# Minibinder variants against a putative transcriptional regulator

The target is a putative transcriptional regulator from Alphaproteobacteria.

Target sequence: MPSTTMTIRVSADLKEKLDRLAAETRRSRSFLAEEAVSTYVARELAIVEGVNQGLEDVRQGRTVSHEEALSELASIIDAAERDCP

Starting binder: SNGNKFVTLLAEVMSKGKPRQIVVRIDVAKIFEENKELGVSPREQLRTGIFKQIAVADDEDIREYLKTFLAETQ

Backbone model:
């Protein structure tokens, strides 16, 4: 179990809510905090990656206009709905 | 099957009275993957994904653009 430690300052209200959640779910505060932070960080990194991929699409000319996007999304939806009888 | 998994929009919007180009990426495959457990149609899964993208956008111009775009994806 590779681990490291970090210390954060939180509001008393947040700590009380975390204590309650830990008790109600029968999980440690550390488990809940690590799960929450890892989920948040993964989401934020995914956003950054999406921005970088979008900028690459612009560099390579892989972009569409507003109306083309609506048409393309409609086609994708239609295809997906045909695969769901 | 999985040919077009994402759409990258290059759009011009008016930002504080000046034209601004914005880039918006909609990763359809990822949206479907993240929302498949909702038990709703692919259309509703996609709309939910776009709504979630609006909710986390920090950029007011991108957020307002996506709201208009969502309204048009009946």
């Amino acid at each position: 179990m590779p681990s490291t430690t970090m210390t954060i300052r939180v509001s008393a209200d947040l700590k009380e809510k975390l204590d309650r959640l830990a008790a109600e779910t029968r999980r440690s505060r550390s488990f809940l905090a690590e799960e929450a932070v890892s989920t948040y960080v993964a989401r934020e990194l995914a956003i950054v990656e999406g921005v970088n991929q979008g900028l690459e699409d612009v560099r390579q000319g892989r972009t569409v206009s507003h109306e083309e996007a609506l048409s393309e999304l409609a086609s994708i939806i239609d295809a997906a709905e045909r695969d769901c009888p | 099957s999985n040919g077009n998994k994402f759409v990258t929009l290059l759009a011009e919007v008016m930002s504080k009275g000046k034209p601004r180009q914005i880039v918006v990426r909609i990763d359809v495959a990822k949206i479907f993957e993240e929302n498949k457990e909702l038990g709703v149609s692919p259309r509703e899964q996609l709309r939910t994904g776009i709504f979630k993208q609006i909710a986390v956008a920090d950029d007011e111009d991108i957020r307002e653009y996506l709201k208009t775009f969502l309204a048009e994806t009946q």

All structures and effects on binding described here are computed predictions, not measurements.

## Helix 3 and the strands

Does the binder's Phe69→Asp variant gain or lose affinity? It is predicted to lose a great deal, so the starting design remains the reference, the best design so far. In helix 3, Phe69 rests against target His66, Ala69, Leu70 and Leu73. With Asp the binder cannot be placed confidently, probably because a charge suits this largely hydrophobic patch poorly.

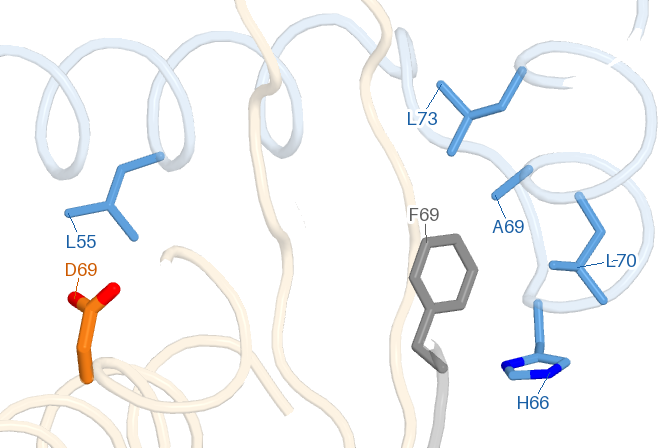
Phe69→Asp, overlaid on the earlier pose near target His66, Ala69, Leu70 and Leu73, with the old side chain gray, the new one orange and target residues blue. The close-ups each come from a single predicted structure, whose polar contacts are dashed; some don't hold up in repeat predictions, and the text doesn't count them.

Does the variant with Arg25→Gln and Val56→Trp bind more tightly or more loosely? More loosely, by prediction. Arg25 in strand 2 makes a hydrogen bond to target Gln53 and a salt bridge to target Asp57, while Val56 in helix 2 only grazes target Arg43 and Ile47. The variant has no reliable pose, and either the lost charge or the added bulk could be responsible.

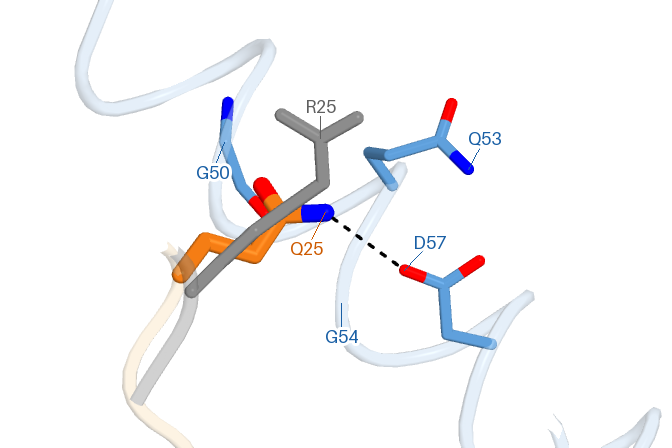
Arg25→Gln beside target Gln53, Gly54 and Asp57.

What does Thr8→Asn do to complex formation? It is predicted to disfavour it. Thr8 in strand 1 hydrogen-bonds to target Asp57 and pairs its backbone with target Val64. The variant's placement is uncertain, but the longer amide may fit this spot less well than a compact hydroxyl.

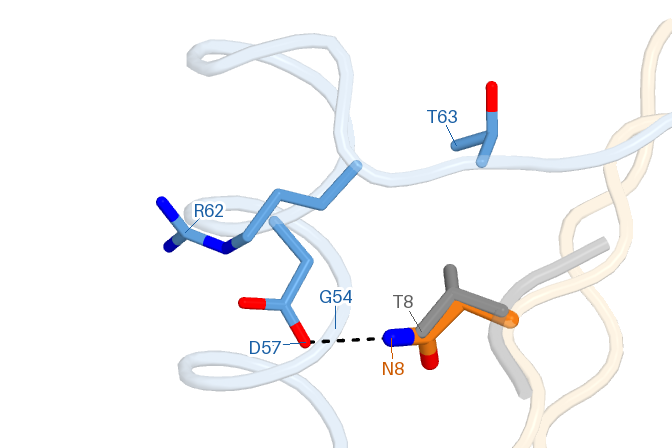
Thr8→Asn beside target Asp57, Arg62 and Thr63.

How does Thr8→Ser alter the interaction? The modelled interaction is essentially unaltered, and the reference keeps Thr. Ser preserves the hydrogen bonds to target Asp57 and Val64, while binder Leu9 gains contact with that valine. The hydroxyl seems to matter more than threonine's methyl group.

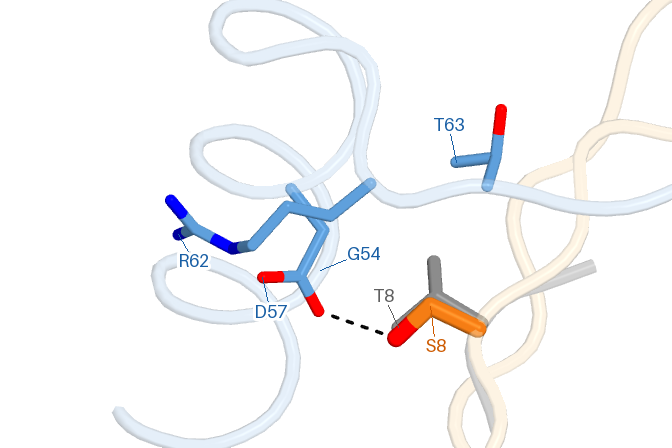
Thr8→Ser beside target Asp57, Arg62 and Thr63.

## Helices 1 and 2 and the paired strand

After Leu46→Ile, how well does the binder bind? About as well as before, the prediction suggests, so Leu stays. Leu46 in helix 2 touches target Leu73 and Ile77, whereas Ile reaches only Ile77. Keeping a hydrophobic side chain there appears to be enough.

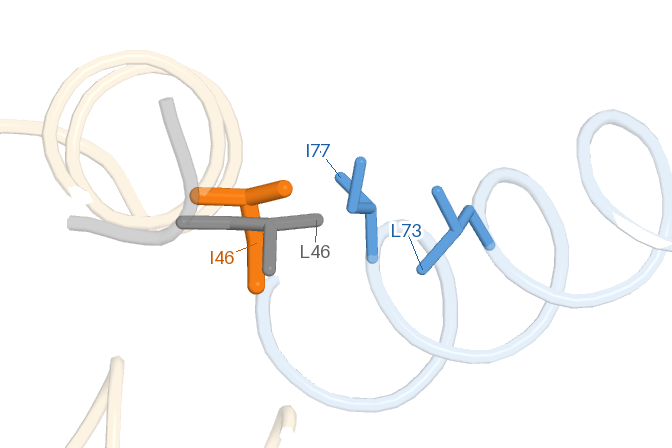
Leu46→Ile near target Leu73 and Ile77.

Does Leu10→Lys raise or lower affinity? It lowers predicted affinity. Leu10 in strand 1 lies against target Thr63 and forms a backbone hydrogen bond with target Val64. No dependable pose emerges with Lys, perhaps because a flexible, charged side chain supports this strand pairing less well.

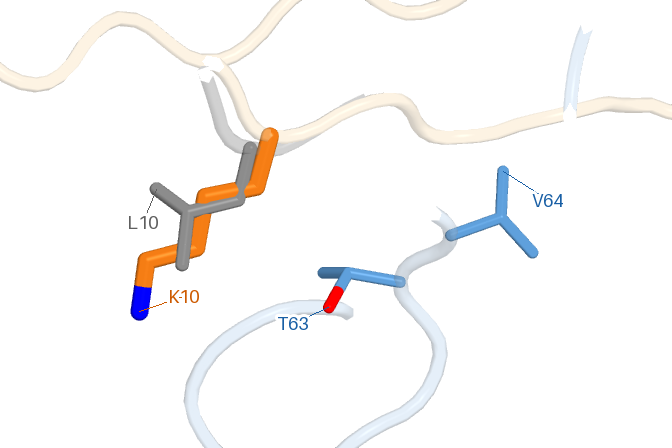
Leu10→Lys near target Thr63 and Val64.

Is binding tighter or looser with Val56→Asp? It is predicted to be tighter, and this variant becomes the reference. Where Val scarcely reaches target Arg43 and Ile47, Asp contacts both and forms a salt bridge with the arginine. Charge pairing is a likely reason, though binder Arg25 also gains contact with target Gly54.

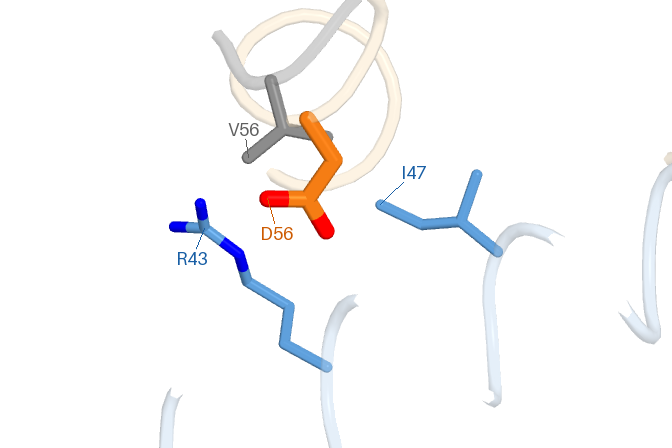
Val56→Asp near target Arg43 and Ile47.

How do Phe32→Gly and Pro42→Arg together affect complex formation? It is predicted to be strongly disfavoured. Phe32 in helix 1 covers target Ile76 and Ala80, and Pro42 in helix 2 meets target Ala80 and Glu81. The variant finds no convincing bound arrangement. Lost nonpolar packing or disturbed helices could explain this, but neither substitution can be blamed individually.

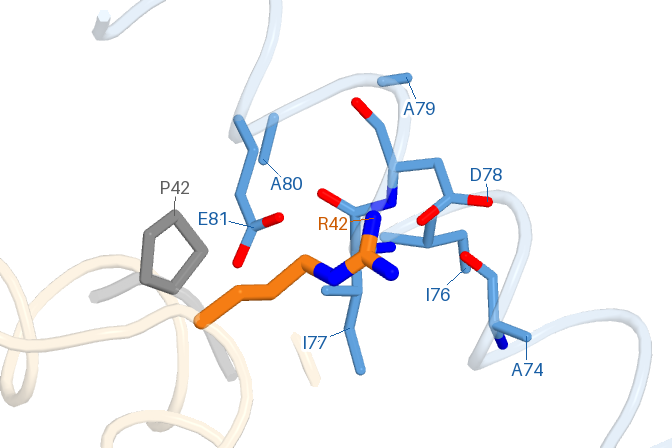
Pro42→Arg, overlaid on the earlier pose near target Ile77, Ala80 and Glu81.

What happens to the interaction with Leu9→Ile? The computed interaction is enhanced, and Ile9 is carried forward. Leu9 in strand 1 touches target His66 and Ala69, while Ile touches only Ala69, so the contacts do not explain the gain. One possibility is that β-branched isoleucine steadies the strand.

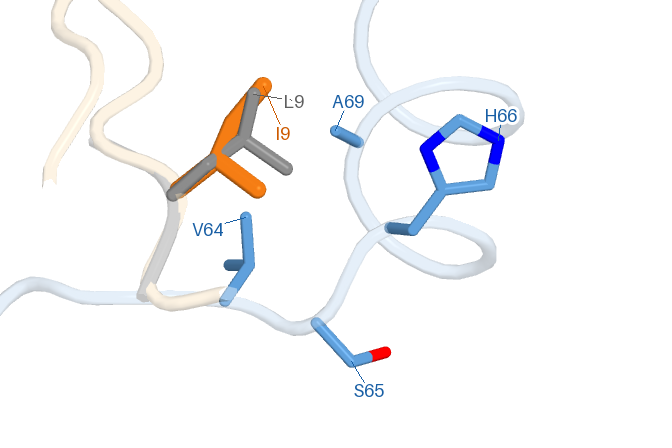
Leu9→Ile near target Val64, His66 and Ala69.

## The binder's two ends

How well does the binder hold its target after Glu72→Asp? It is expected to hold about as well as before, and Glu stays. At the end of binder helix 3, either acid hydrogen-bonds to target His66 and touches target Leu70, so the shorter reach seems sufficient.

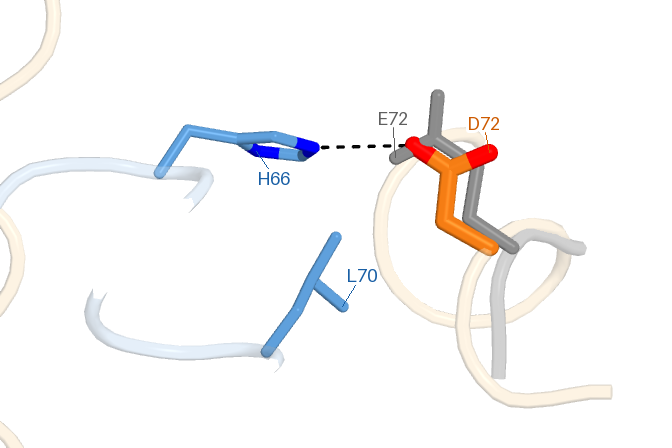
Binder Glu72→Asp near target His66 and Leu70.

Does the Phe6→Asn variant gain or lose affinity? Neither: predicted affinity is about unchanged, and the substitution is not kept. Phe6 in strand 1 leans on target Asp57, which Asn merely brushes. The ring's contact with this acidic residue apparently adds little.

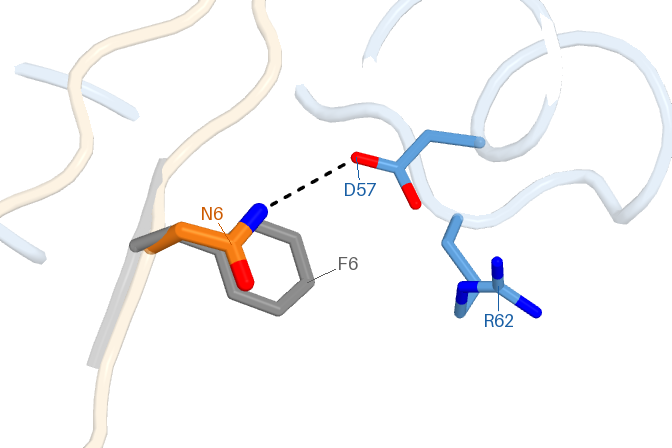
Phe6→Asn near target Asp57 and Arg62.

Does Phe6→Thr tighten or loosen binding? Modelled binding is much the same, so Phe remains. Thr makes no lasting target contact. Binder Val7 also loses target Leu73, and binder Arg25 loses both its contact with target Gly54 and its salt bridge to target Asp57. These losses carry no evident cost, suggesting that the bridge is dispensable here.

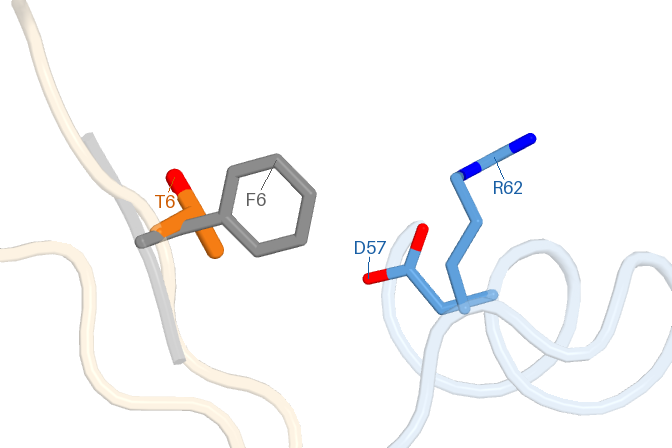
Phe6→Thr near target Asp57 and Arg62.

What do Ser1→Tyr and Asn4→Lys do to complex formation? Together they are predicted to disfavour it. Neither loop position steadily touches the target in the reference. Tyr1 now reaches target Ile76 while Lys4 stays unengaged, so the contacts leave the decline unexplained.

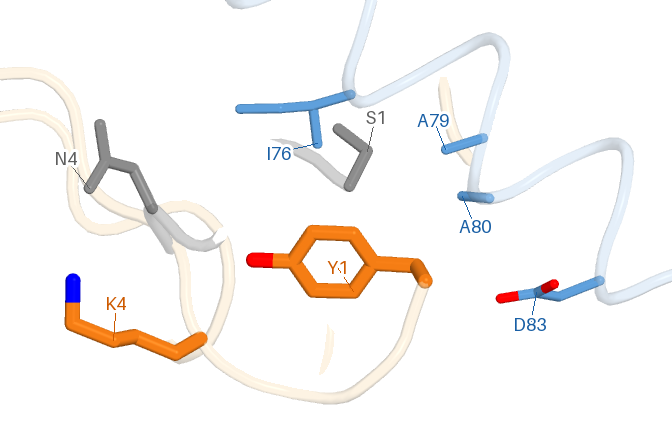
Ser1→Tyr and Asn4→Lys, with the old binder overlaid on the new pose near target Ile76, Ala79 and Ala80.

## Strand 1, the loops and the helical face

How do Thr8→Ser and Thr48→Ile alter the interaction? They leave the predicted interaction about the same, and neither is retained. Ser8 again keeps the hydrogen bonds to target Asp57 and Val64, along with contact to target Thr63. Position 48 in helix 2 has no stable target contact with either side chain.

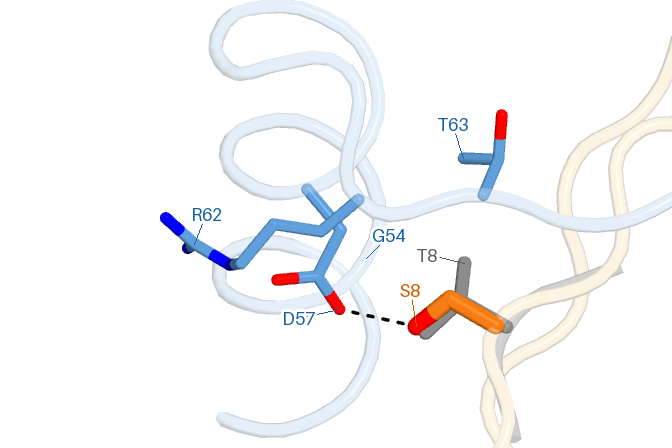
Thr8→Ser near target Gly54, Asp57 and Thr63.

After Asp58→His, how well does the binder bind? Better than before, according to the prediction, and His58 joins the reference. Asp in this loop has no steady partner on the target, whereas His hydrogen-bonds to target Glu44. Removing a negative charge near that glutamate may also help.

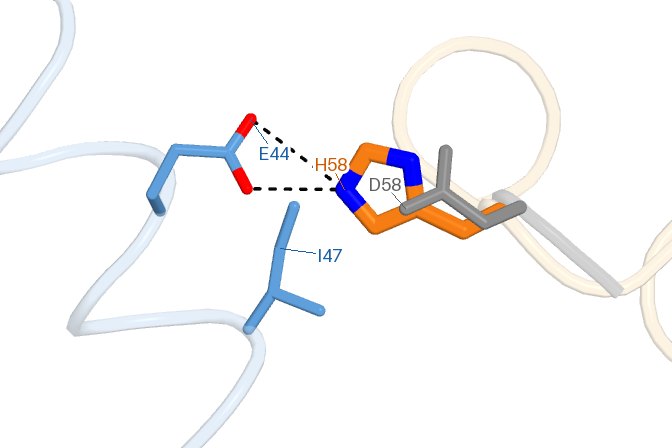
Asp58→His near target Glu44 and Ile47.

Is affinity gained or lost with Tyr65→Leu and Thr68→Asn? Predicted affinity falls sharply. Tyr65 in helix 3 lies against target His66 and hydrogen-bonds to it, while Leu hardly reaches it. Position 68 makes no steady contact either way. Elsewhere, binder Phe32 loses target Ala80, although binder Asp56 regains its intermittent salt bridge to target Arg43. Losing the tyrosine is the likelier cause, but the pair does not isolate it.

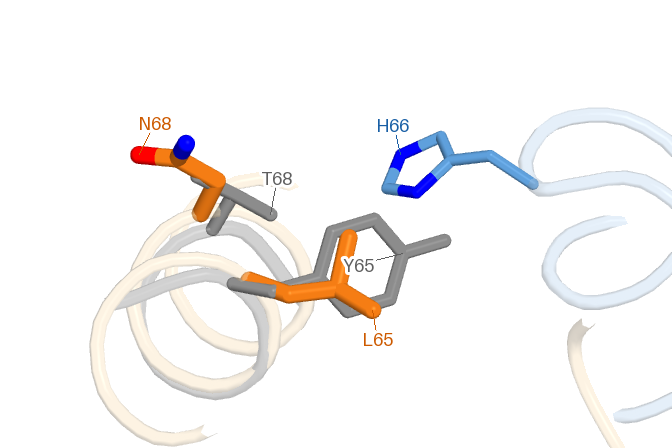
Tyr65→Leu and Thr68→Asn with target His66.

Does the variant with Asn2→Trp and Phe69→Leu bind more tightly or more loosely? More tightly, by prediction, and both substitutions enter the reference. Unlike the unengaged Asn2, Trp reaches from its loop onto target Ile76, Ala79 and Ala80. Of the phenylalanine's partners, Leu69 keeps only target Leu73. Binder Lys5 gains a salt bridge to target Glu72, while binder Val7 loses target Leu73. New tryptophan packing may outweigh the lost contacts, but neither substitution is tested alone.

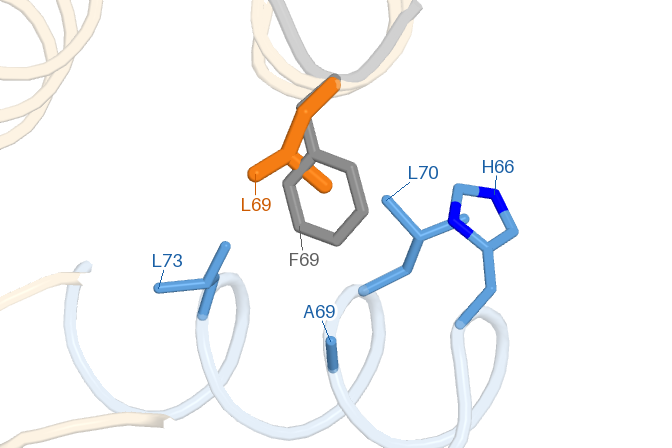
Phe69→Leu near target His66, Ala69, Leu70 and Leu73.

How does Thr8→Leu affect complex formation? It is predicted to be strongly disfavoured, so Thr stays. Leu retains the backbone pairing with target Val64 and still touches target Asp57 and Thr63, but the hydrogen bond to Asp57 disappears. Binder Phe6 also loses that aspartate, and binder Arg25 loses target Gln53. A larger side chain without a hydroxyl probably disrupts this polar cluster.

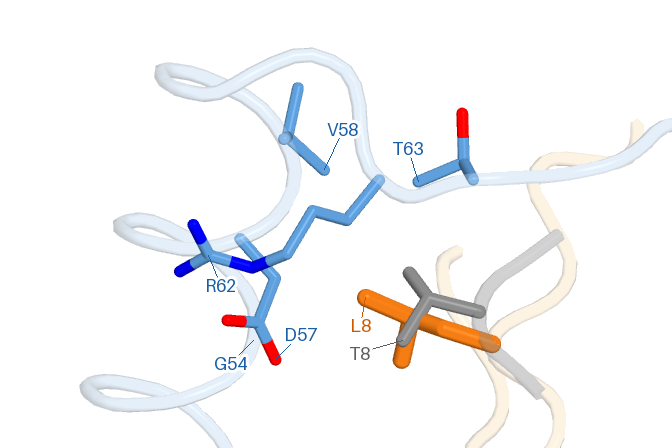
Thr8→Leu near target Asp57, Val58 and Thr63.

## The whole interface

The best design combines Asn2→Trp, Leu9→Ile, Val56→Asp, Asp58→His and Phe69→Leu. It is predicted to bind far better than the starting design, and its interface is modelled with confidence.

Final binder: SWGNKFVTILAEVMSKGKPRQIVVRIDVAKIFEENKELGVSPREQLRTGIFKQIADAHDEDIREYLKTLLAETQ

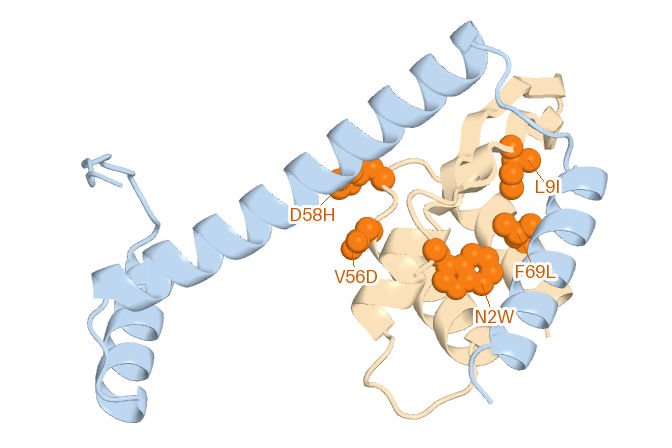
The final complex, with the target pale blue, the binder pale orange and side chains that differ from the start as orange spheres.

The predictions favour a binder strand that pairs with target Val64 through positions 8 and 10. It does best with a small hydroxyl side chain, Thr or Ser, at 8 for target Asp57, followed by Ile at 9 and Leu at 10. Nearby, binder Arg25 engages target Gln53 and Asp57.

Along the target helix from Leu73 to Ala80, the favoured design presents hydrophobic residues: Trp2, Phe32, Pro42, Leu69, and Leu46, for which Ile also serves. Polar target residues get complementary partners: binder Asp56 for Arg43, binder His58 for Glu44, and binder Tyr65 and an acid at 72 for His66. Support for Trp2, Arg25, Phe32, Pro42, Tyr65 and Leu69 comes from contacts and paired substitutions only.

Binder position 6 tolerates smaller polar residues. The predictions argue against Asp at 69, Lys at 10, Asn or Leu at 8, and the paired replacements of Phe32 and Pro42 or of Tyr65 and Thr68.